Student: Which surface of this target, a terminase small subunit from unclassified Caudoviricetes, does the nanobody cover?

Target: MKFAAFQNPAVFELLNRLFVAQVPVKVAYKLSKIQKAVTVESERYQELRMKIVTKHGSKDEAGELIVDEAGNAKLEDGVIEALVEEMRELHDIEVALDNKIKLDDLEKVELSATDLSILEMLDILEE

Starting nanobody: QVQLVESGGGLVQPGGSLRLSCAASGFTLTDADMYWVRQAPGKGPEWLSHMNKDGSTIKYTDSVKGRFTISRDNAKNTLYLQMNSLKPDDTAVYYCVALFMNPFLDPYWGQGTQVTVSS

Computed backbone of the complex, before any changes:
């Protein structure tokens, strides 16, 4: 999966739905490992993203990042391009999730076409 | 899901014109700052033009001022780049970029469209 997947909140919504679904214990175990792995990588993504924001964001006299009321970092005109280029590099990072599930393992779970697209994007489906 | 799809690239002679389109889905163009960026082989990205989300501020880099025009059609949810007086140095892959300031600086890139300016 690419870190760009973490830009889509539907990823977490789907994984939470699958985690609480009633499935056989072997499937529940795989789903719990997938959710844990995605959580670890999501936290790493957020850490790296915040390093990029902090690197380019304006600082106050105490050296703290200046944020607006919405929580957005204050950026001077010359830095947005560099920040966005670094974010693109971050979003292109690929990670392999060690655990996969079969679509048949989810036979009792109602999945939309959108849900299937997210599962394919995460690269967690096996034949 | 936010998606950007560029089109309208191709082969054109020097002095010619092209209009690039960037079809947006999963958001409304007026919710993001929009950019055109190009990347030539073996070179870093060059930021060509910027339109802020309400359309009140439009900027161009010096190399394209007077030749390129950024615009949008909100009814079609599409961003445009009109490129006139094309030069061989304009040969590149052209991308549109959507930047959301909320939550924290969330940029999305299109797949790019190839523009080749050659005799």
């Amino acid at each position: 999966m690419k870190f760009a997947a973490f830009q889509n909140p539907a990823v977490f919504e789907l994984l939470n739905r699958l985690f609480v679904a009633q499935v056989p214990v072997k499937v529940a175990y795989k789903l719990s490992k997938i959710q844990k792995a995605v959580t670890v990588e999501s936290e790493r993504y957020q850490e790296l993203r915040m390093k990029i924001v902090t690197k380019h964001g304006s600082k106050d006299e105490a050296g703290e990042l200046i944020v607006d009321e919405a929580g957005n970092a204050k950026l001077e005109d010359g830095v947005i391009e560099a920040l966005v280029e670094e974010m693109r590099e971050l979003h292109d990072i690929e990670v392999a999730l060690d655990n996969k599930i079969k679509l048949d393992d989810l036979e009792k779970v109602e999945l939309s076409a959108t849900d299937l697209s997210i599962l394919e994007m995460l690269d967690i489906l096996e034949e | 899901q936010v998606q950007l799809v560029e089109s309208g690239g191709g082969l054109v002679q020097p002095g010619g014109s092209l209009r690039l389109s960037c079809a947006a889905s999963g958001f409304t163009l007026t919710d993001a700052d929009m950019y055109w960026v190009r990347q030539a082989p073996g070179k870093g990205p060059e930021w060509l033009s910027h339109m802020n989300k309400d359309g009140s501020t439009i900027k161009y880099t010096d190399s394209v001022k007077g030749r390129f025009t950024i615009s949008r059609d909100n009814a079609k949810n599409t961003l445009y780049l009109q490129m006139n007086s094309l030069k061989p140095d304009d040969t590149a892959v052209y991308y549109c970029v959507a930047l959301f300031m909320n939550p924290f600086l969330d940029p999305y890139w299109g797949q790019g469209t190839q523009v080749t300016v050659s005799s």

Tutor: A largely helical patch, including the target's Gln7, Arg49 and Glu81 to His91, and the loop around its Asn72. The binder uses CDR3 and its framework. Numbering runs sequentially along each chain, without an antibody scheme. The structures are models, so every effect on binding is a prediction.

Student: What do N102S and P103Q do in CDR3?

Tutor: The ranking stays about level, so the start remains the incumbent. Both old residues only graze target Asn72. Ser102 makes a backbone hydrogen bond with it and Gln103 rests against target Gly71, without evident benefit.

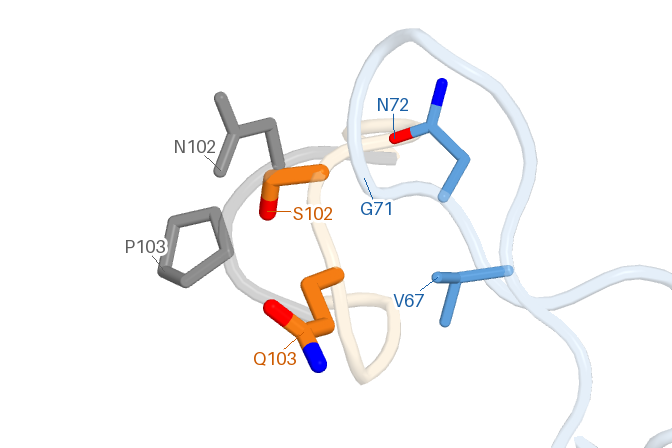
N102S and P103Q near target Gly71 and Asn72, the old binder overlaid on the new pose, with old side chains gray, new ones orange and target residues blue. In every panel, a dashed line is a polar contact in that particular model; the text counts only contacts that most of the models share.

Student: And N102Q with D106F?

Tutor: That ranks far worse. No reliable pose emerges. Phenylalanine cannot replace the side-chain hydrogen bonding of Asp106, which reaches target Gln7, but either mutation could be responsible.

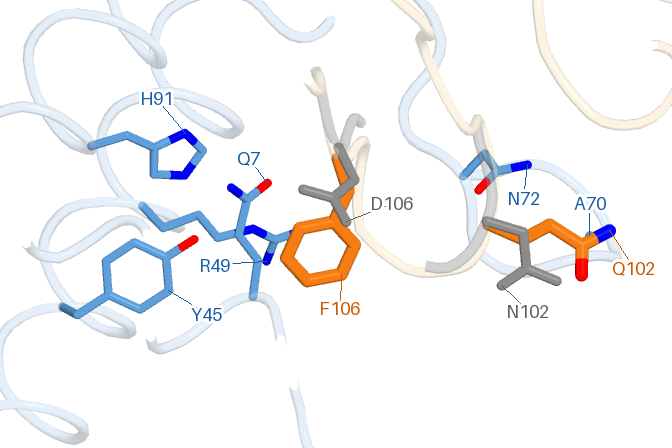
N102Q and D106F near target Gln7, Arg49 and Asn72.

Student: What about F104Y and Y108E?

Tutor: Far worse too, with the binder's placement uncertain. Phe104 originally lies against target Met50, Gly71 and Asn72, and Tyr108 against target Gln7. An added hydroxyl or a ring traded for a charge might disturb that fit.

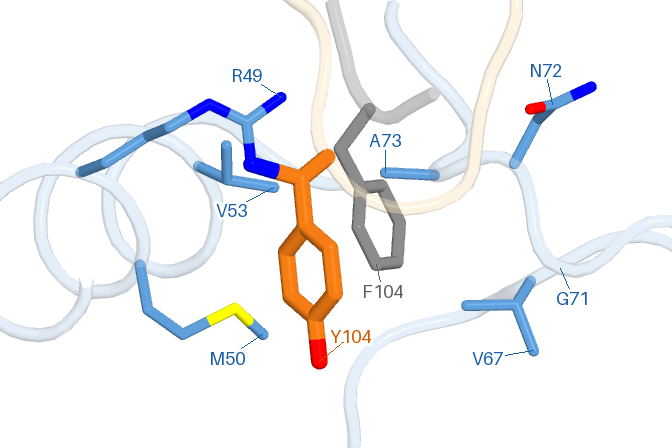
F104Y near target Met50, Gly71 and Asn72.

Student: How do N102S and P107V fare?

Tutor: They rank better and become the incumbent. Ser102 hydrogen-bonds to target Asn72. Val107 keeps proline's backbone bond to target Gln7 and its contacts with Val84 and Met87, but leaves His91. Binder Leu99 shifts from target Val84 to Ile80. Valine plausibly suits this nonpolar patch, though its contribution is not isolated.

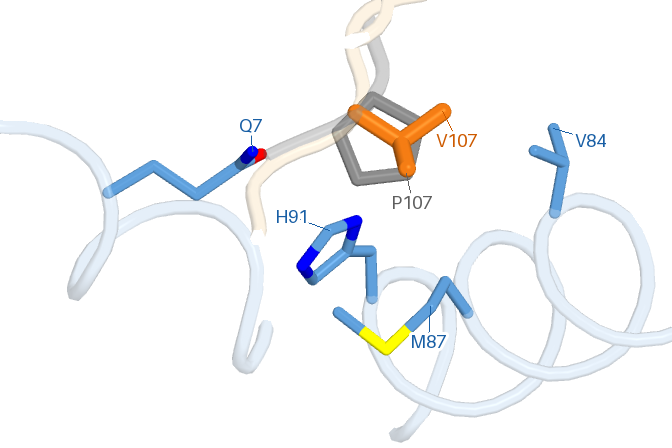
P107V beside target Gln7, Val84, Met87 and His91.

Student: What happens with L105V and D106N?

Tutor: The design ranks far worse. Shorter Val105 meets target Val53 in place of Leu83 and Met87, while neutral Asn106 loses aspartate's hydrogen bond to target Gln7. Either loss may matter.

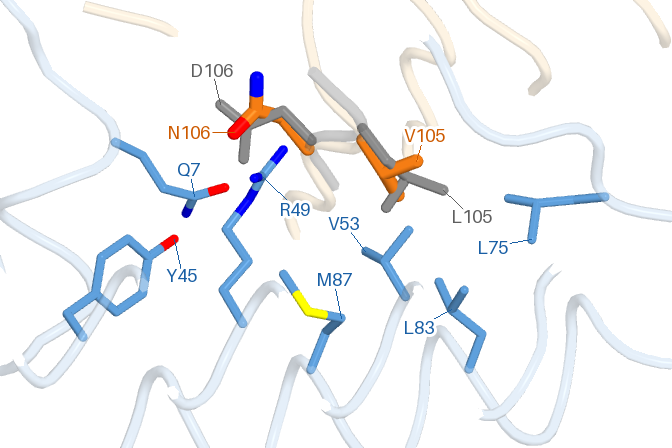
L105V and D106N near target Gln7, Val53, Leu83 and Met87.

Student: And S102F with Y108A?

Tutor: Again far worse. Phe102 gives up serine's bond to target Asn72 and finds no stable partner. Ala108, lacking tyrosine's ring, hardly reaches target Gln7. New contacts elsewhere apparently cannot compensate.

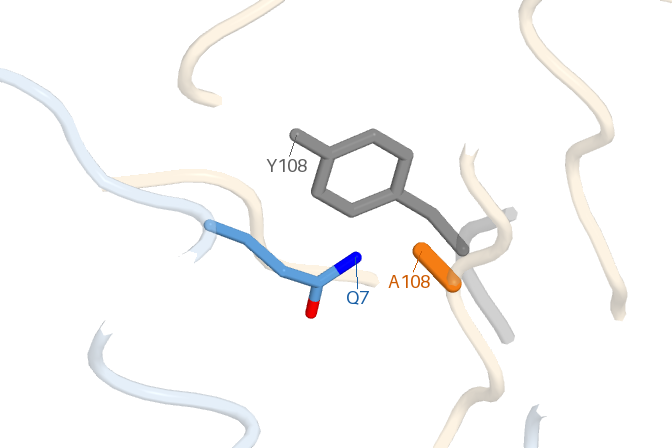
Y108A beside target Gln7.

Student: What about N52E in CDR2, together with P103Q, F104N and L105N?

Tutor: This ranks better, and the whole set joins the incumbent. Asn105 trades leucine's contacts with target Leu83 and Met87 for Val53, Ala73 and Leu75, and hydrogen-bonds to the Ala73 backbone. Asn104 makes backbone bonds with target Arg49 and Asn72, where Phe104 by now only brushes Arg49. Position 52 has no lasting contact before or after, and 103 stays marginal. Binder Tyr95 gains a bond to target Arg88, while Asp106 loses its bond to Gln7. Small amides may suit the loop's exposed backbone, but no single mutation earns the credit.

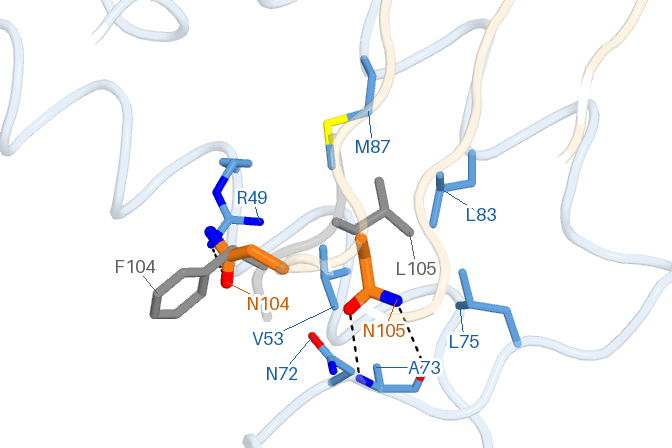
F104N and L105N near target Arg49, Val53, Asn72, Ala73 and Leu75.

Student: How about Y35L in CDR1, with D106Q?

Tutor: It ranks worse. Leu35 touches target Val84 instead of tyrosine's partner, Ile80, and binder Trp47 loses its Val84 contact. Position 106 stays peripheral, so rearranged packing is a possible cause.

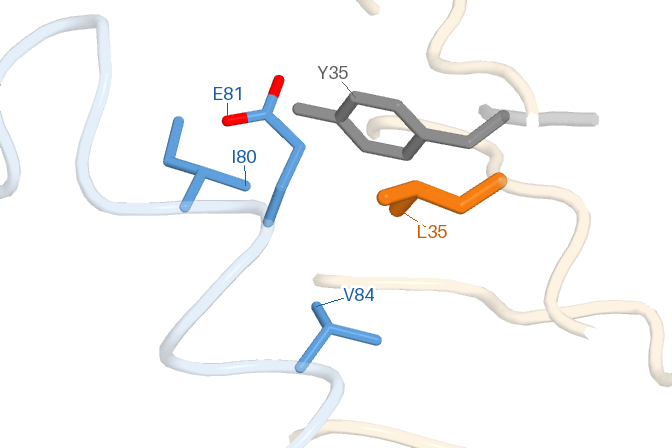
Y35L near target Ile80 and Val84.

Student: And K59S in CDR2, with N105R?

Tutor: That ranks far worse, and the model cannot place the binder convincingly. Lys59 only skims target Asp77, whereas Asn105 nestles against the target loop, so long, charged arginine is the likelier problem.

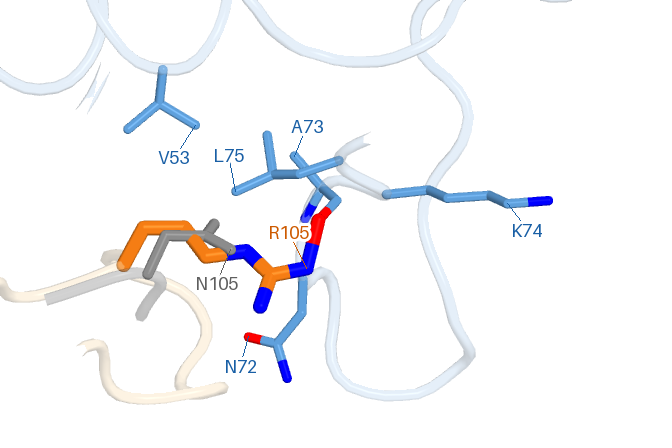
N105R near target Val53, Ala73 and Leu75.

Student: What do M101L, S102T, N104L and N105L do together?

Tutor: They rank far worse. Leu101 swaps methionine's contact with target Leu75 for a backbone bond to Ala73. Thr102 and Leu104 lose the bonds to target Asn72. Leu105 reaches target Leu83 but drops asparagine's Ala73 bond, and binder Tyr95 releases Arg88. Added nonpolar contact seems poor compensation.

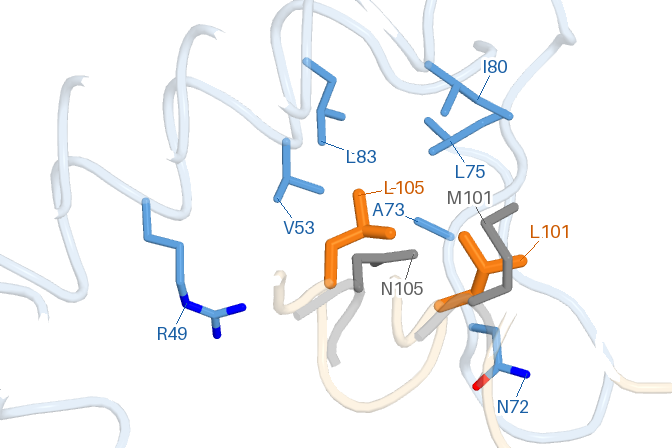
M101L and N105L near target Ala73, Leu75 and Leu83.

Student: What about L99T and S102N?

Tutor: Far worse, with no dependable pose. Threonine is smaller and more polar than Leu99, which covers target Ile80. The start docks with Asn102, so I suspect position 99, though Ser102's bond to target Asn72 is also at stake.

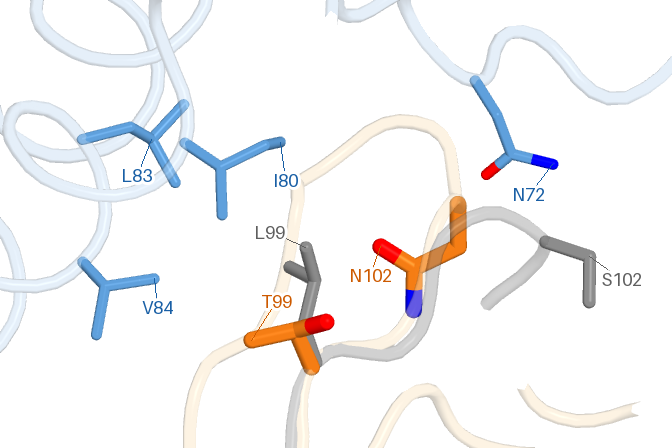
L99T and S102N overlaid on the earlier design's pose, near target Asn72 and Ile80.

Student: And N104L with Y108H?

Tutor: They rank about the same, leaving the incumbent in place. Leu104 preserves the backbone bonds with target Arg49 and Asn72, which need not depend on an amide side chain, and adds contact with Gly71. His108, like tyrosine, offers target Gln7 a ring.

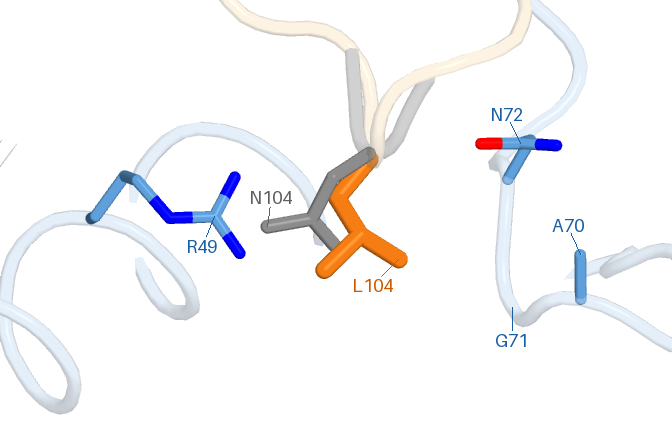
N104L near target Arg49, Gly71 and Asn72.

Student: How do L99K and S102D compare?

Tutor: They rank far worse. The pose becomes unresolved. Charges replace Leu99, beside nonpolar target Ile80, and Ser102, bonded to target Asn72. Burying either charge could be costly.

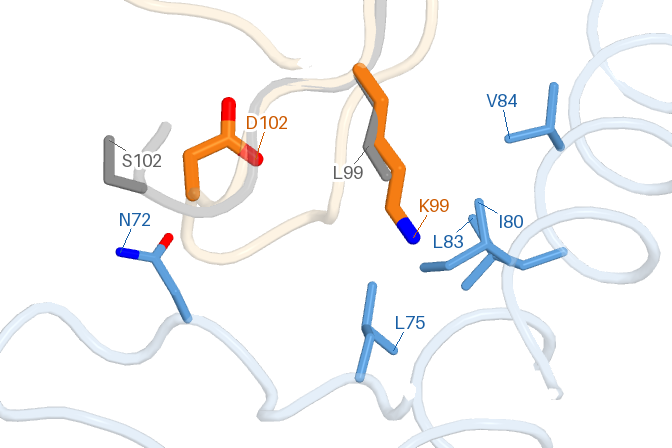
L99K and S102D overlaid on the earlier design's pose, near target Asn72 and Ile80.

Student: What about M101N, S102T, N104L and N105P?

Tutor: The combination ranks worse. Asn101 loosens methionine's contact with target Leu75, Thr102 and Leu104 lose the Asn72 bonds, and Pro105 loses the Ala73 bond. Leu104 gains packing against target Met50 and Val53, and binder Asp106 forms a salt bridge with Arg49, but these apparently fail to offset the weaker loop contacts.

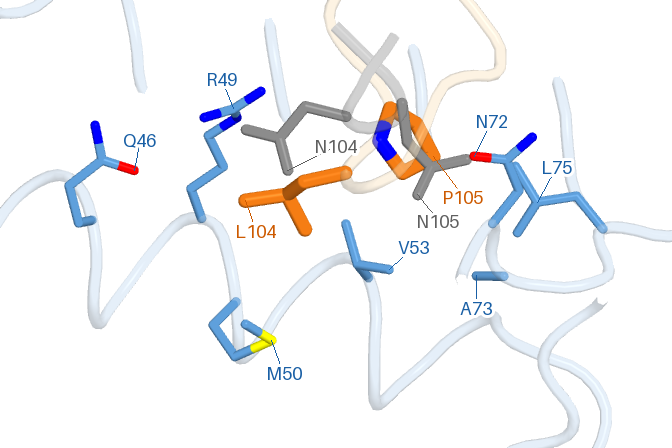
N104L and N105P near target Arg49, Met50, Val53 and Leu75.

Student: And S102I with N105D?

Tutor: This trial ranks far worse. Ile102 loses serine's bond to target Asn72. Asp105 retains the Ala73 bond but moves from target Val53 and Leu75 toward Asn72, perhaps because charge suits those nonpolar neighbors poorly. Other bonds to Asn72 appear, so hydrogen bonding alone does not explain the drop.

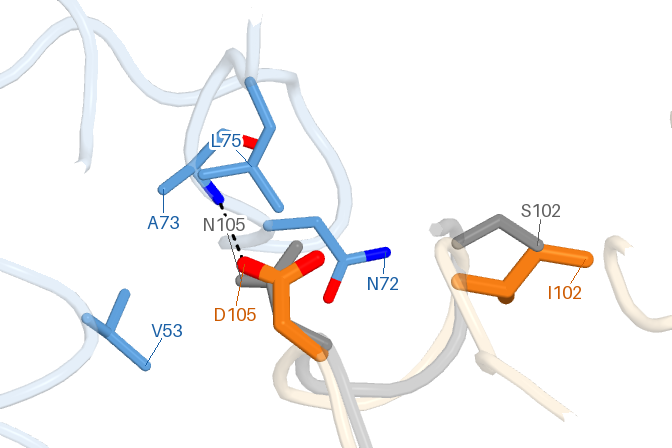
S102I and N105D near target Val53, Asn72, Ala73 and Leu75.

Student: What if S102I comes with Y108S?

Tutor: It also ranks far worse. Ile102 again forfeits the bond to target Asn72, and little Ser108 loses tyrosine's contact with target Gln7. Both ring removal and branching at 102 are suspects.

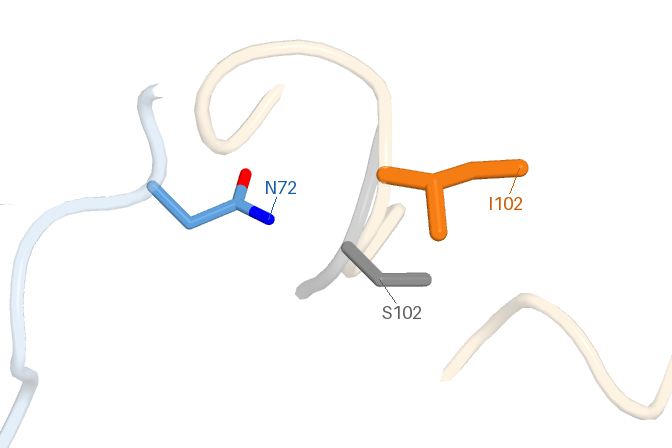
S102I beside target Asn72.

Student: And Y35L, S102R, N104L and N105K?

Tutor: Far worse, and the pose shifts. Leu35 moves from target Ile80 to Val84, and Arg102 loses the Asn72 bond. Leu104 takes over target Val53 and Leu75, while Lys105 lies against Arg49, an unpromising pairing of like charges. The movement obscures individual effects.

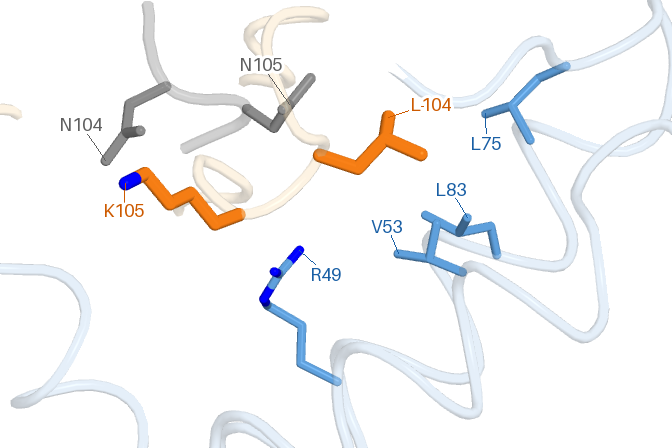
N104L and N105K near target Arg49, Val53 and Leu75, with the old binder overlaid on the new pose.

Student: Which design comes out best overall?

Tutor: The incumbent carrying N52E, N102S, P103Q, F104N, L105N and P107V. It ranks better than the start, with a moderately confident predicted interface.

Final nanobody: QVQLVESGGGLVQPGGSLRLSCAASGFTLTDADMYWVRQAPGKGPEWLSHMEKDGSTIKYTDSVKGRFTISRDNAKNTLYLQMNSLKPDDTAVYYCVALFMSQNNDVYWGQGTQVTVSS

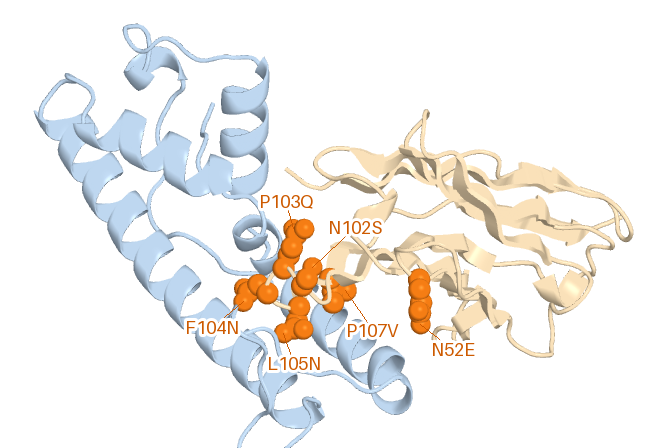
The final complex, with the target pale blue, the binder pale orange and side chains that differ from the start as orange spheres.

Student: So what does this target want from a binder?

Tutor: The predictions favor nonpolar contact on the helix: binder Tyr35 and Leu99 against target Ile80, and Val107 against Val84 and Met87. In the framework, Trp47 and Trp109 flank target Val84, while Gln39 and Tyr95 hydrogen-bond to Arg88. At the target loop, they favor binder Met101 against Leu75, small Ser102 beside Asn72, and neutral Asn105 bonding to the Ala73 backbone. Position 104 can take asparagine or leucine when its backbone bonds survive, and 108 appears to need a ring against target Gln7.

They disfavor polar or charged residues at 99, bulky or branched ones at 102, charge at 105 and small side chains at 108. Since every trial combines mutations, each of these preferences remains an inference.